Designing a minibinder against bacterial chorismate mutase

The target was a bacterial chorismate mutase: MEKVWVRGIRGAVTVSENSKSAICEATKELLLAIVRENEISPEDIISIIFSATPDLNAAFPAEAARQLGWLTVPLLCTTEIPVPGALEKCIRVLVHAYTSRKQEEVRHVYLREAVRLRPDLVSKDHSESG

The starting binder was: HYSYYENLSGREYHRARRRLYREMREFILENKEKFEEKGGDYKEEFKAMFEAFLRTEEAEKFKKVFSEEEIEQRFRFVFYIFSS

In silico complex, binder last:
């Protein structure tokens, strides 16, 4: 029998520069990839939580969702914890959405240089050499 | 009869929405090149493709579950996602 779950979908993308247009463009690219890869629509989305590293303060990443027309989706922006050595100019998202996918079938999305943040997908090549 | 599914089961409504999504996605991807060859801007391509989708037997089945406005809103989203 087909089941419907609430799942968390992780995503991240790096931004080329601290400007409103670059932040919104990168964030839109990330959000569109998430909905495409997971076959969800905005009405399936319960909430989106954004974080931005402190070097990205020219705009709220949530503006990208509004520019996409996702006007009924609850959004929250936060500042990312500035751990020394962590990836810079990075926007992360946590999307909660309805889906029939199992937790291991959810497609987490990491774009541009943020691909380095995927511990469960990359496996650092030292174990599989794929 | 769209209210039938809304009143009886959230799972059945969700499954219908996902089937509609997949049918619209496949229709758009299958017809993308044909409508691009006609020329026209984004709005003209959307209108032509949506009208073509509405004429399918699949769309007639979904009208029993969703209003035409709901179908158009969802088609607009999927068209945006999968048109380049």
């Amino acid at each position: 029998m087909e089941k419907v779950w609430v799942r968390g979908i992780r995503g991240a993308v790096t931004v080329s520069e601290n400007s409103k247009s670059a932040i919104c463009e990168a964030t839109k690219e990330l959000l569109l990839a998430i909905v495409r890869e997971n076959e969800i629509s905005p009405e399936d989305i319960i909430s989106i939580i954004f974080s931005a590293t402190p070097d990205l303060n020219a705009a709220f990443p949530a503006e990208a969702a509004r520019q996409l027309g996702w006007l009924t989706v609850p959004l929250l922006c936060t500042t990312e914890i500035p751990v020394p050595g962590a990836l810079e100019k990075c926007i992360r998202v946590l999307v909660h959405a309805y889906t029939s996918r199992k937790q291991e079938e959810v497609r987490h999305v990491y774009l541009r240089e943020a691909v380095r943040l995927r511990p469960d997908l990359v496996s650092k090549d030292h174990s599989e050499s794929g | 009869h769209y209210s039938y599914y809304e009143n009886l089961s959230g799972r059945e409504y969700h499954r219908a929405r996902r089937r509609l999504y997949r049918e619209m996605r496949e229709f758009i991807l299958e017809n993308k090149e044909k409508f691009e060859e006609k020329g026209g801007d984004y709005k003209e391509e959307f209108k032509a493709m949506f009208e073509a989708f509405l004429r399918t037997e699949e769309a007639e089945k979904f009208k029993k579950v969703f209003s035409e406005e709901e179908i158009e809103q969802r088609f607009r989203f999927v068209f945006y996602i999968f048109s380049s």

All structures and outcomes described here are computed predictions, not experimental measurements.

Round 1. The swap p.Phe82Asp replaced a ring in the binder's fourth helix that lay against the target's Arg36. It would seem, from the prediction, to have left affinity far lower than in the starting design, which remained the reference. The variant could not be placed reliably on the target. Aspartate might pair with an arginine, but this site probably needed a broad nonpolar surface more than an opposite charge.

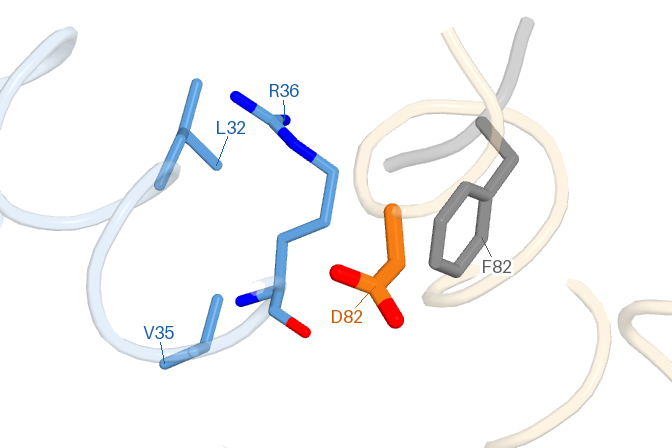
The swap p.Phe82Asp, laid onto the earlier design's pose near target Leu32, Val35 and Arg36, with the old side chain gray, the new one orange and target residues blue. The close-ups each come from a single predicted structure, whose polar contacts are dashed; the discussion ignores those that don't recur across predictions.

Round 2. Here p.Arg22Glu, at a first-helix position without lasting target contact, came with p.Tyr80Leu, whose fourth-helix tyrosine rested on the target's Leu32 and Leu68. Predicted recognition was far poorer than in the reference, and both were dropped. No dependable binding arrangement emerged. Leucine may have covered the nonpolar patch less well, or glutamate may have been repelled by acidic target residues; the effects could not be separated.

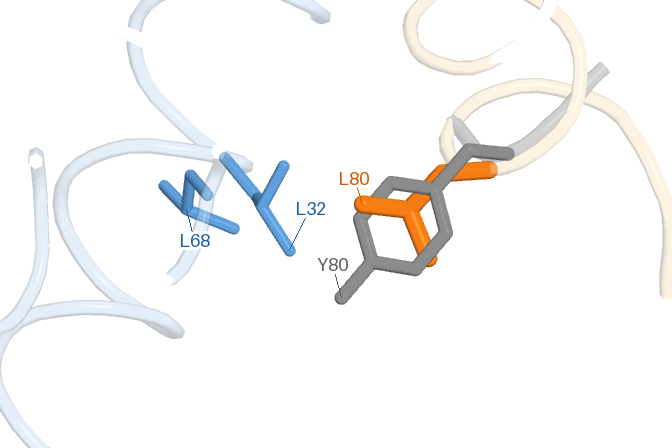
The swap p.Tyr80Leu beside target Leu32 and Leu68.

Round 3. The change was p.Arg74Tyr, at a fourth-helix arginine that formed a salt bridge with the target's Glu43. The binder's predicted hold became far looser, so the reference stayed. The variant's position on the target was uncertain. Losing the charge pair may have mattered, as may fitting a rigid ring where a flexible chain had been.

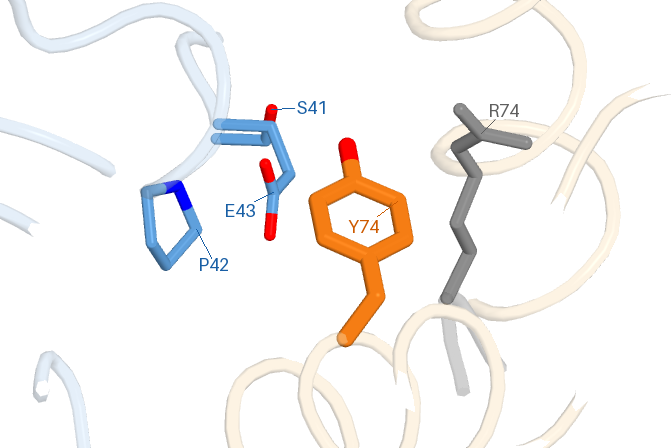
The swap p.Arg74Tyr near target Ser41, Pro42 and Glu43.

Round 4. This round combined p.Arg15His, where a first-helix arginine grazed the target's Met1, with p.Arg74Leu, at the partner of target Glu43. The pair seemed to leave predicted affinity about where it was and was not kept. His15 settled against Met1, while Leu74 only brushed target Ser41. Binder His14 gained a hydrogen bond to target Asp44, and binder Arg22 a salt bridge with target Glu2. Either the Arg74 bridge was dispensable and tyrosine had simply fitted badly, or these gains offset its loss.

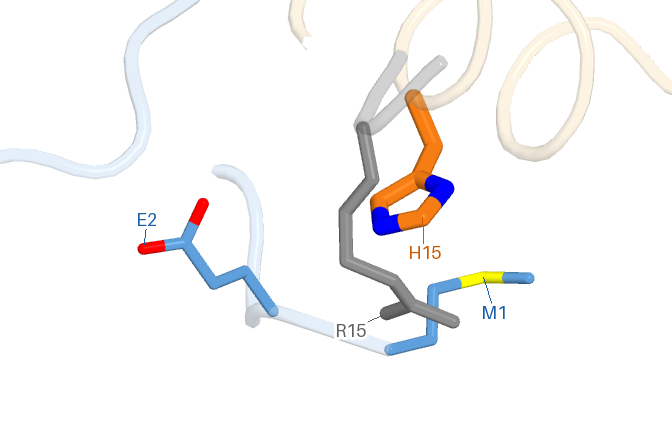
The swap p.Arg15His beside target Met1 and Glu2.

Round 5. The swap p.Arg17Lys altered a first-helix arginine that lay along the target's Glu43 and formed salt bridges with it and Asp44. Modelled recognition was far poorer than in the reference, which stood. No trustworthy complex was obtained, although the charge was unchanged. Arginine's broad guanidinium group can probably span neighbouring carboxylates in a way that lysine's compact amine cannot.

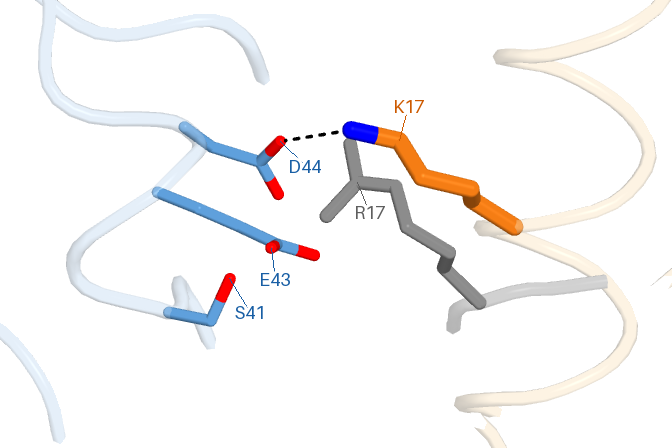
The swap p.Arg17Lys near target Ser41, Glu43 and Asp44.

Round 6. The change was p.Arg18Gly, in the first helix, where the arginine made only glancing contact with the target's Glu2, Glu39, Thr99 and Ser100. The expected hold was far looser, and the swap was discarded. The variant had no well-defined placement. Such light contacts hardly explained the loss, but glycine tends to destabilize helices, and it also removed a positive charge facing an acidic surface.

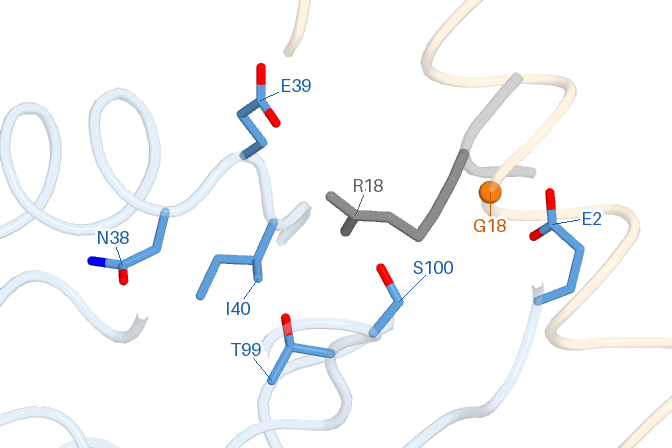
The swap p.Arg18Gly among target Glu2, Glu39, Thr99 and Ser100.

Round 7. Next came p.His14Phe, at a first-helix histidine that touched the target's Val4. This appeared to leave predicted affinity far higher, and the variant became the reference. Phe14 kept Val4 and also reached Tyr98 and Thr99 on a target strand. Binder Arg15 came to rest on target Met1, and binder Arg22 paired with target Glu2. A larger, nonpolar ring probably filled this site better and steadied the neighbouring helix.

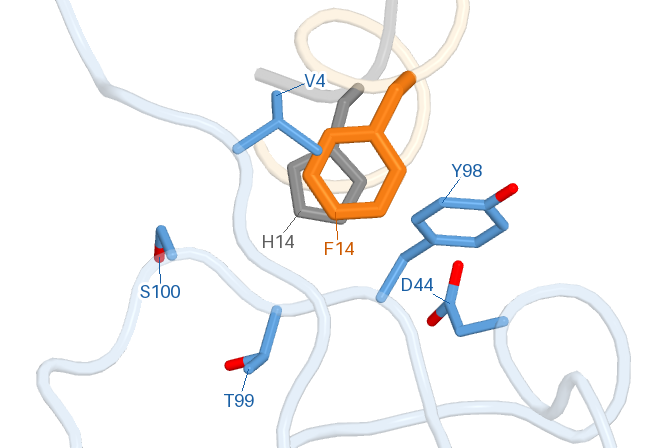
The swap p.His14Phe near target Val4, Tyr98 and Thr99.

Round 8. The swap p.Glu6Ala, in a binder loop with no regular target contact, accompanied p.Arg18Lys. In the current reference, Arg18 lay against the target's Glu39, hydrogen-bonded to its backbone and formed a salt bridge with Asp44. Predicted recognition improved, and both swaps entered the reference. Lys18 kept the polar links without lying against Glu39, and Ala6 still made no lasting contact. Binder Arg22 gained a salt bridge with Glu39, and binder Ile81 a backbone hydrogen bond to target Arg36. A slimmer cation or the removal of a negative charge may have helped, but neither was tested alone.

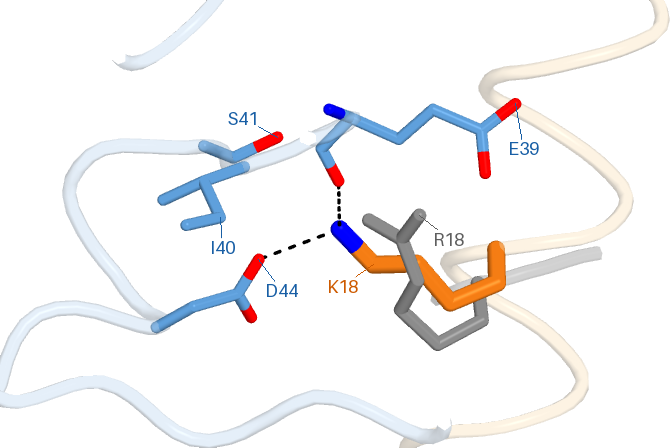
The swap p.Arg18Lys near target Glu39, Ile40, Ser41 and Asp44.

Round 9. The change was p.Phe82Tyr, adding a hydroxyl to the ring that rested on the target's Arg36. The computed hold was far looser, so Phe82 stayed. Tyr82 kept that contact and hydrogen-bonded to the Arg36 backbone. However, binder Tyr21 moved from target Glu39 to Ser41 and Glu43, and binder Arg22 lost its bridge to Glu39. Accommodating the hydroxyl may have shifted the binder at the first helix's expense.

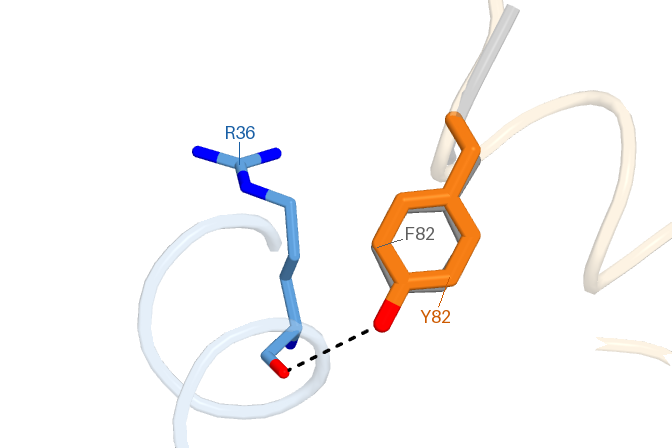
The swap p.Phe82Tyr beside target Arg36.

Round 10. This round joined p.Tyr21Arg, at a first-helix ring lying on the target's Glu39, with p.Ser84Asn, at the binder's tip, which had no stable target contact. Together they seemed to leave predicted affinity far lower, and neither was kept. Asn84 skimmed target Arg36. Arg21 hydrogen-bonded to the Glu39 backbone and target Ser41, and paired with target Asp44. Binder Lys18 lost its links to Glu39 and Asp44 and turned to target Glu2, while binder Arg17 lost its bridge to target Glu43. The new arginine may have displaced existing partners.

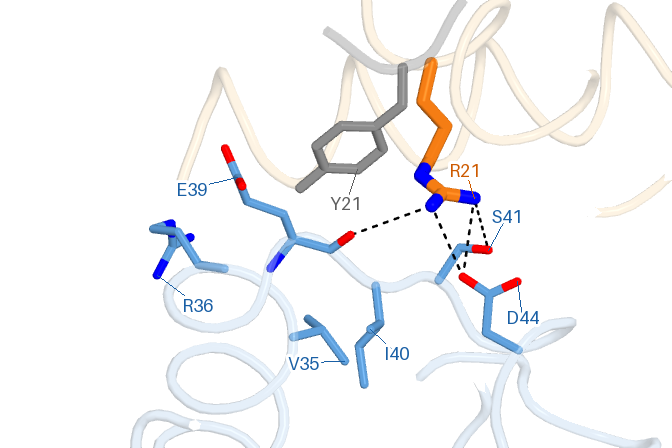
The swap p.Tyr21Arg near target Glu39, Ser41 and Asp44, in the variant also carrying p.Ser84Asn.

Round 11. Now p.Tyr21Arg was made alone, again replacing the ring against the target's Glu39. Predicted recognition was far poorer than in the reference, which was retained, so the loss did not require Asn84. Arg21 lay against target Ile40 and Ser41 and again took the Glu39 backbone and Asp44 from binder Lys18. Binder Arg22 also lost Glu39. The two cations at 18 and 21 probably competed for one site.

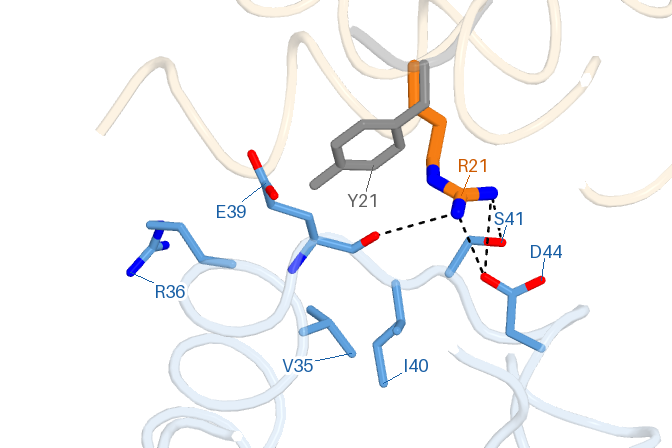
The swap p.Tyr21Arg alone, near target Glu39, Ile40, Ser41 and Asp44.

Round 12. The change was p.Arg15His, this time by itself. Arg15 by now rested on the target's Met1 and hydrogen-bonded to the Glu2 backbone. The predicted hold was tighter, and this became the reference. His15 preserved both interactions and nestled against Glu2 too. Binder Arg11 gained contact with target Met1 and Val4, and binder Glu12 with Met1. The compact ring probably let the target's N-terminal segment lie closer to the helix.

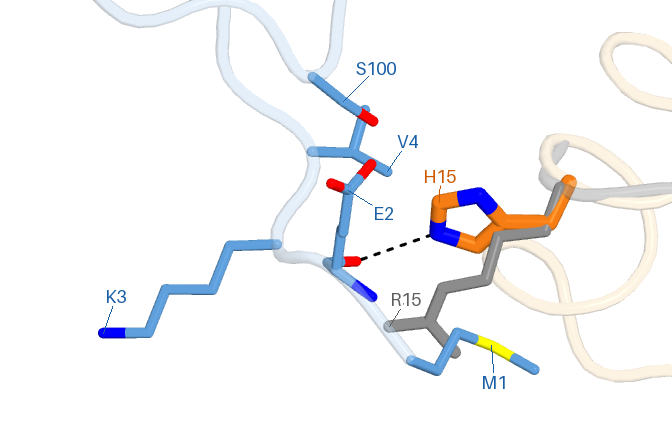
The swap p.Arg15His near target Met1, Glu2 and Val4.

Round 13. The swap p.Arg11Lys changed a first-helix arginine that leaned on the target's Met1 and Val4. It appeared to leave computed affinity about where it was, and Arg11 was kept. Lys11 stayed on Met1 and hydrogen-bonded to its backbone but lost Val4. The gain and loss may have cancelled.

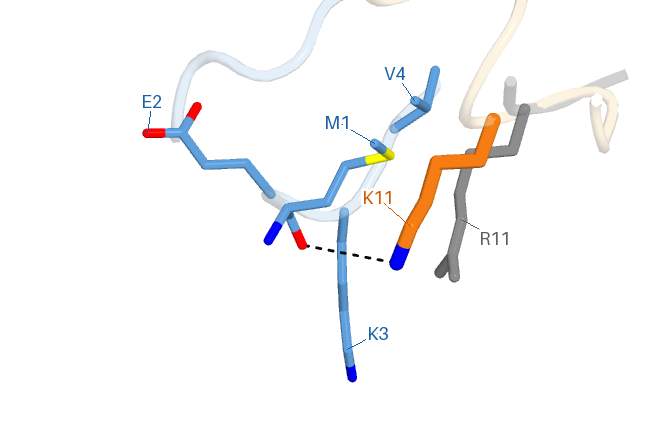
The swap p.Arg11Lys near target Met1 and Val4.

Round 14. With His15 in place, p.Tyr21Arg once more replaced the tyrosine on the target's Glu39. Modelled recognition was far poorer than in the reference, and Tyr21 stayed. Arg21 made the same contacts as in round 11, binder Lys18 was again diverted to target Glu2 and Ser100, and binder Arg25 lost its close contact with Glu39. The repetition supported the idea that Arg21 disrupted a better arrangement.

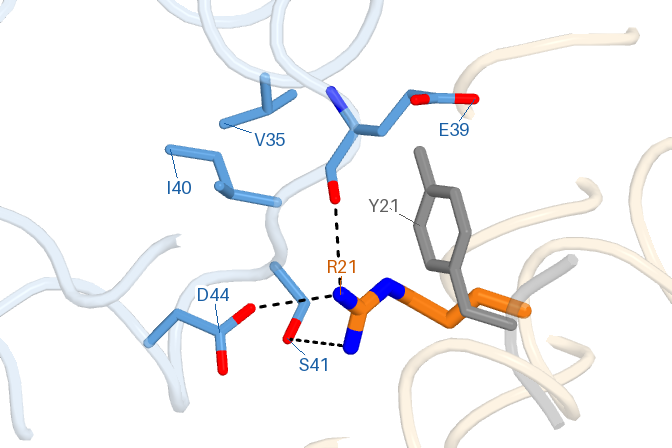
The swap p.Tyr21Arg in the His15 background, near target Glu39, Ile40, Ser41 and Asp44.

Round 15. The change was p.Phe35Tyr, at a first-helix position with no sustained target contact. The expected hold was neither appreciably tighter nor looser, and the swap was not adopted. Tyr35 likewise stayed clear of the target, which probably explained the indifference, although binder Arg11 lost contact with target Val4.

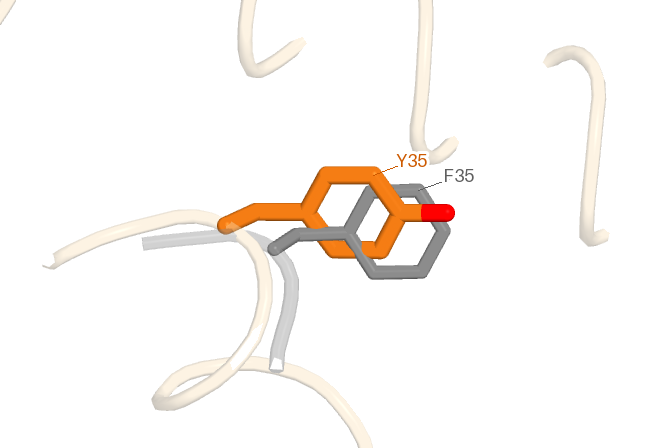
The swap p.Phe35Tyr, with no target residue close enough to be drawn.

Round 16. The swap p.Phe14Leu replaced the ring that sat against the target's Val4, Tyr98 and Thr99. It seemed to leave predicted affinity far lower, so the reference stood. Leu14 kept no consistent target contact. Binder Arg11 and Glu12 lost Val4 and Met1 respectively, and binder Lys18 lost the target's Glu39 backbone, while binder Arg17 and Tyr21 formed new hydrogen bonds to target Glu43. Since histidine had also done worse, the site probably needed both the reach of a large ring and its nonpolar character.

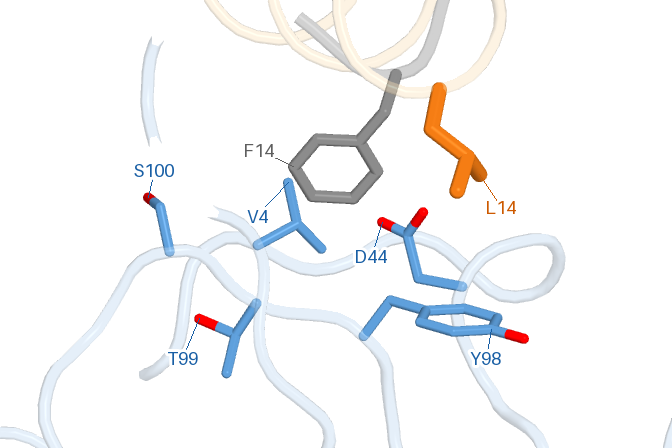
The swap p.Phe14Leu near target Val4, Tyr98 and Thr99.

The best design overall came from round 12 and carried p.Glu6Ala, p.His14Phe, p.Arg15His and p.Arg18Lys. It was predicted to bind far better than the starting design, with a confidently modelled interface.

Its sequence was: HYSYYANLSGREYFHARKRLYREMREFILENKEKFEEKGGDYKEEFKAMFEAFLRTEEAEKFKKVFSEEEIEQRFRFVFYIFSS

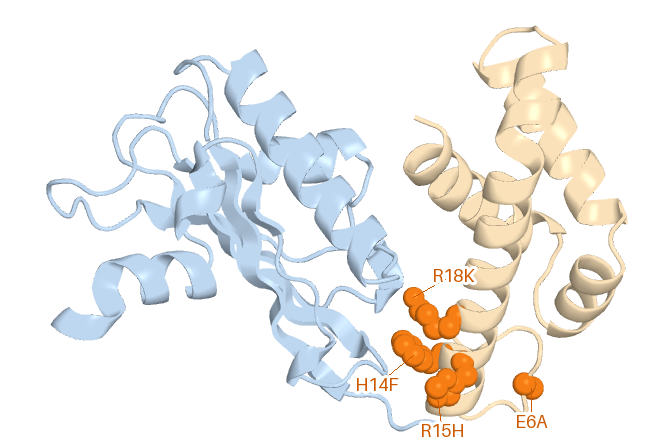
The whole final complex, with the target pale blue, the binder pale orange and side chains differing from the start as orange spheres.

The predictions favored a binder that met this target with two helices. On the first, they favored phenylalanine at 14 against target Val4, Tyr98 and Thr99, and histidine at 15 against Met1 and Glu2. The target's acidic Glu39, Glu43 and Asp44 called for well-placed cations: arginine specifically at 17 and lysine or arginine at 18, with binder Arg22 and Arg25 also pairing with Glu39. Among these, position 21 did better as tyrosine. Position 11 accepted arginine or lysine.

On the fourth helix, the favored design laid nonpolar side chains across target Leu32, Val35, Arg36, Pro42, Leu68 and Trp70, using Phe77, Tyr80, Ile81 and Phe82. Of these, 77 and 81 were never varied, and 80 only alongside another swap. Binder Arg74 paired with target Glu43, though the need for that bridge remained uncertain.

The predictions argued against leucine at 14, lysine at 17, glycine at 18, arginine at 21, tyrosine at 74, and aspartate or tyrosine at 82. They also warned against judging a swap by its new hydrogen bonds or salt bridges without checking which existing ones it displaced.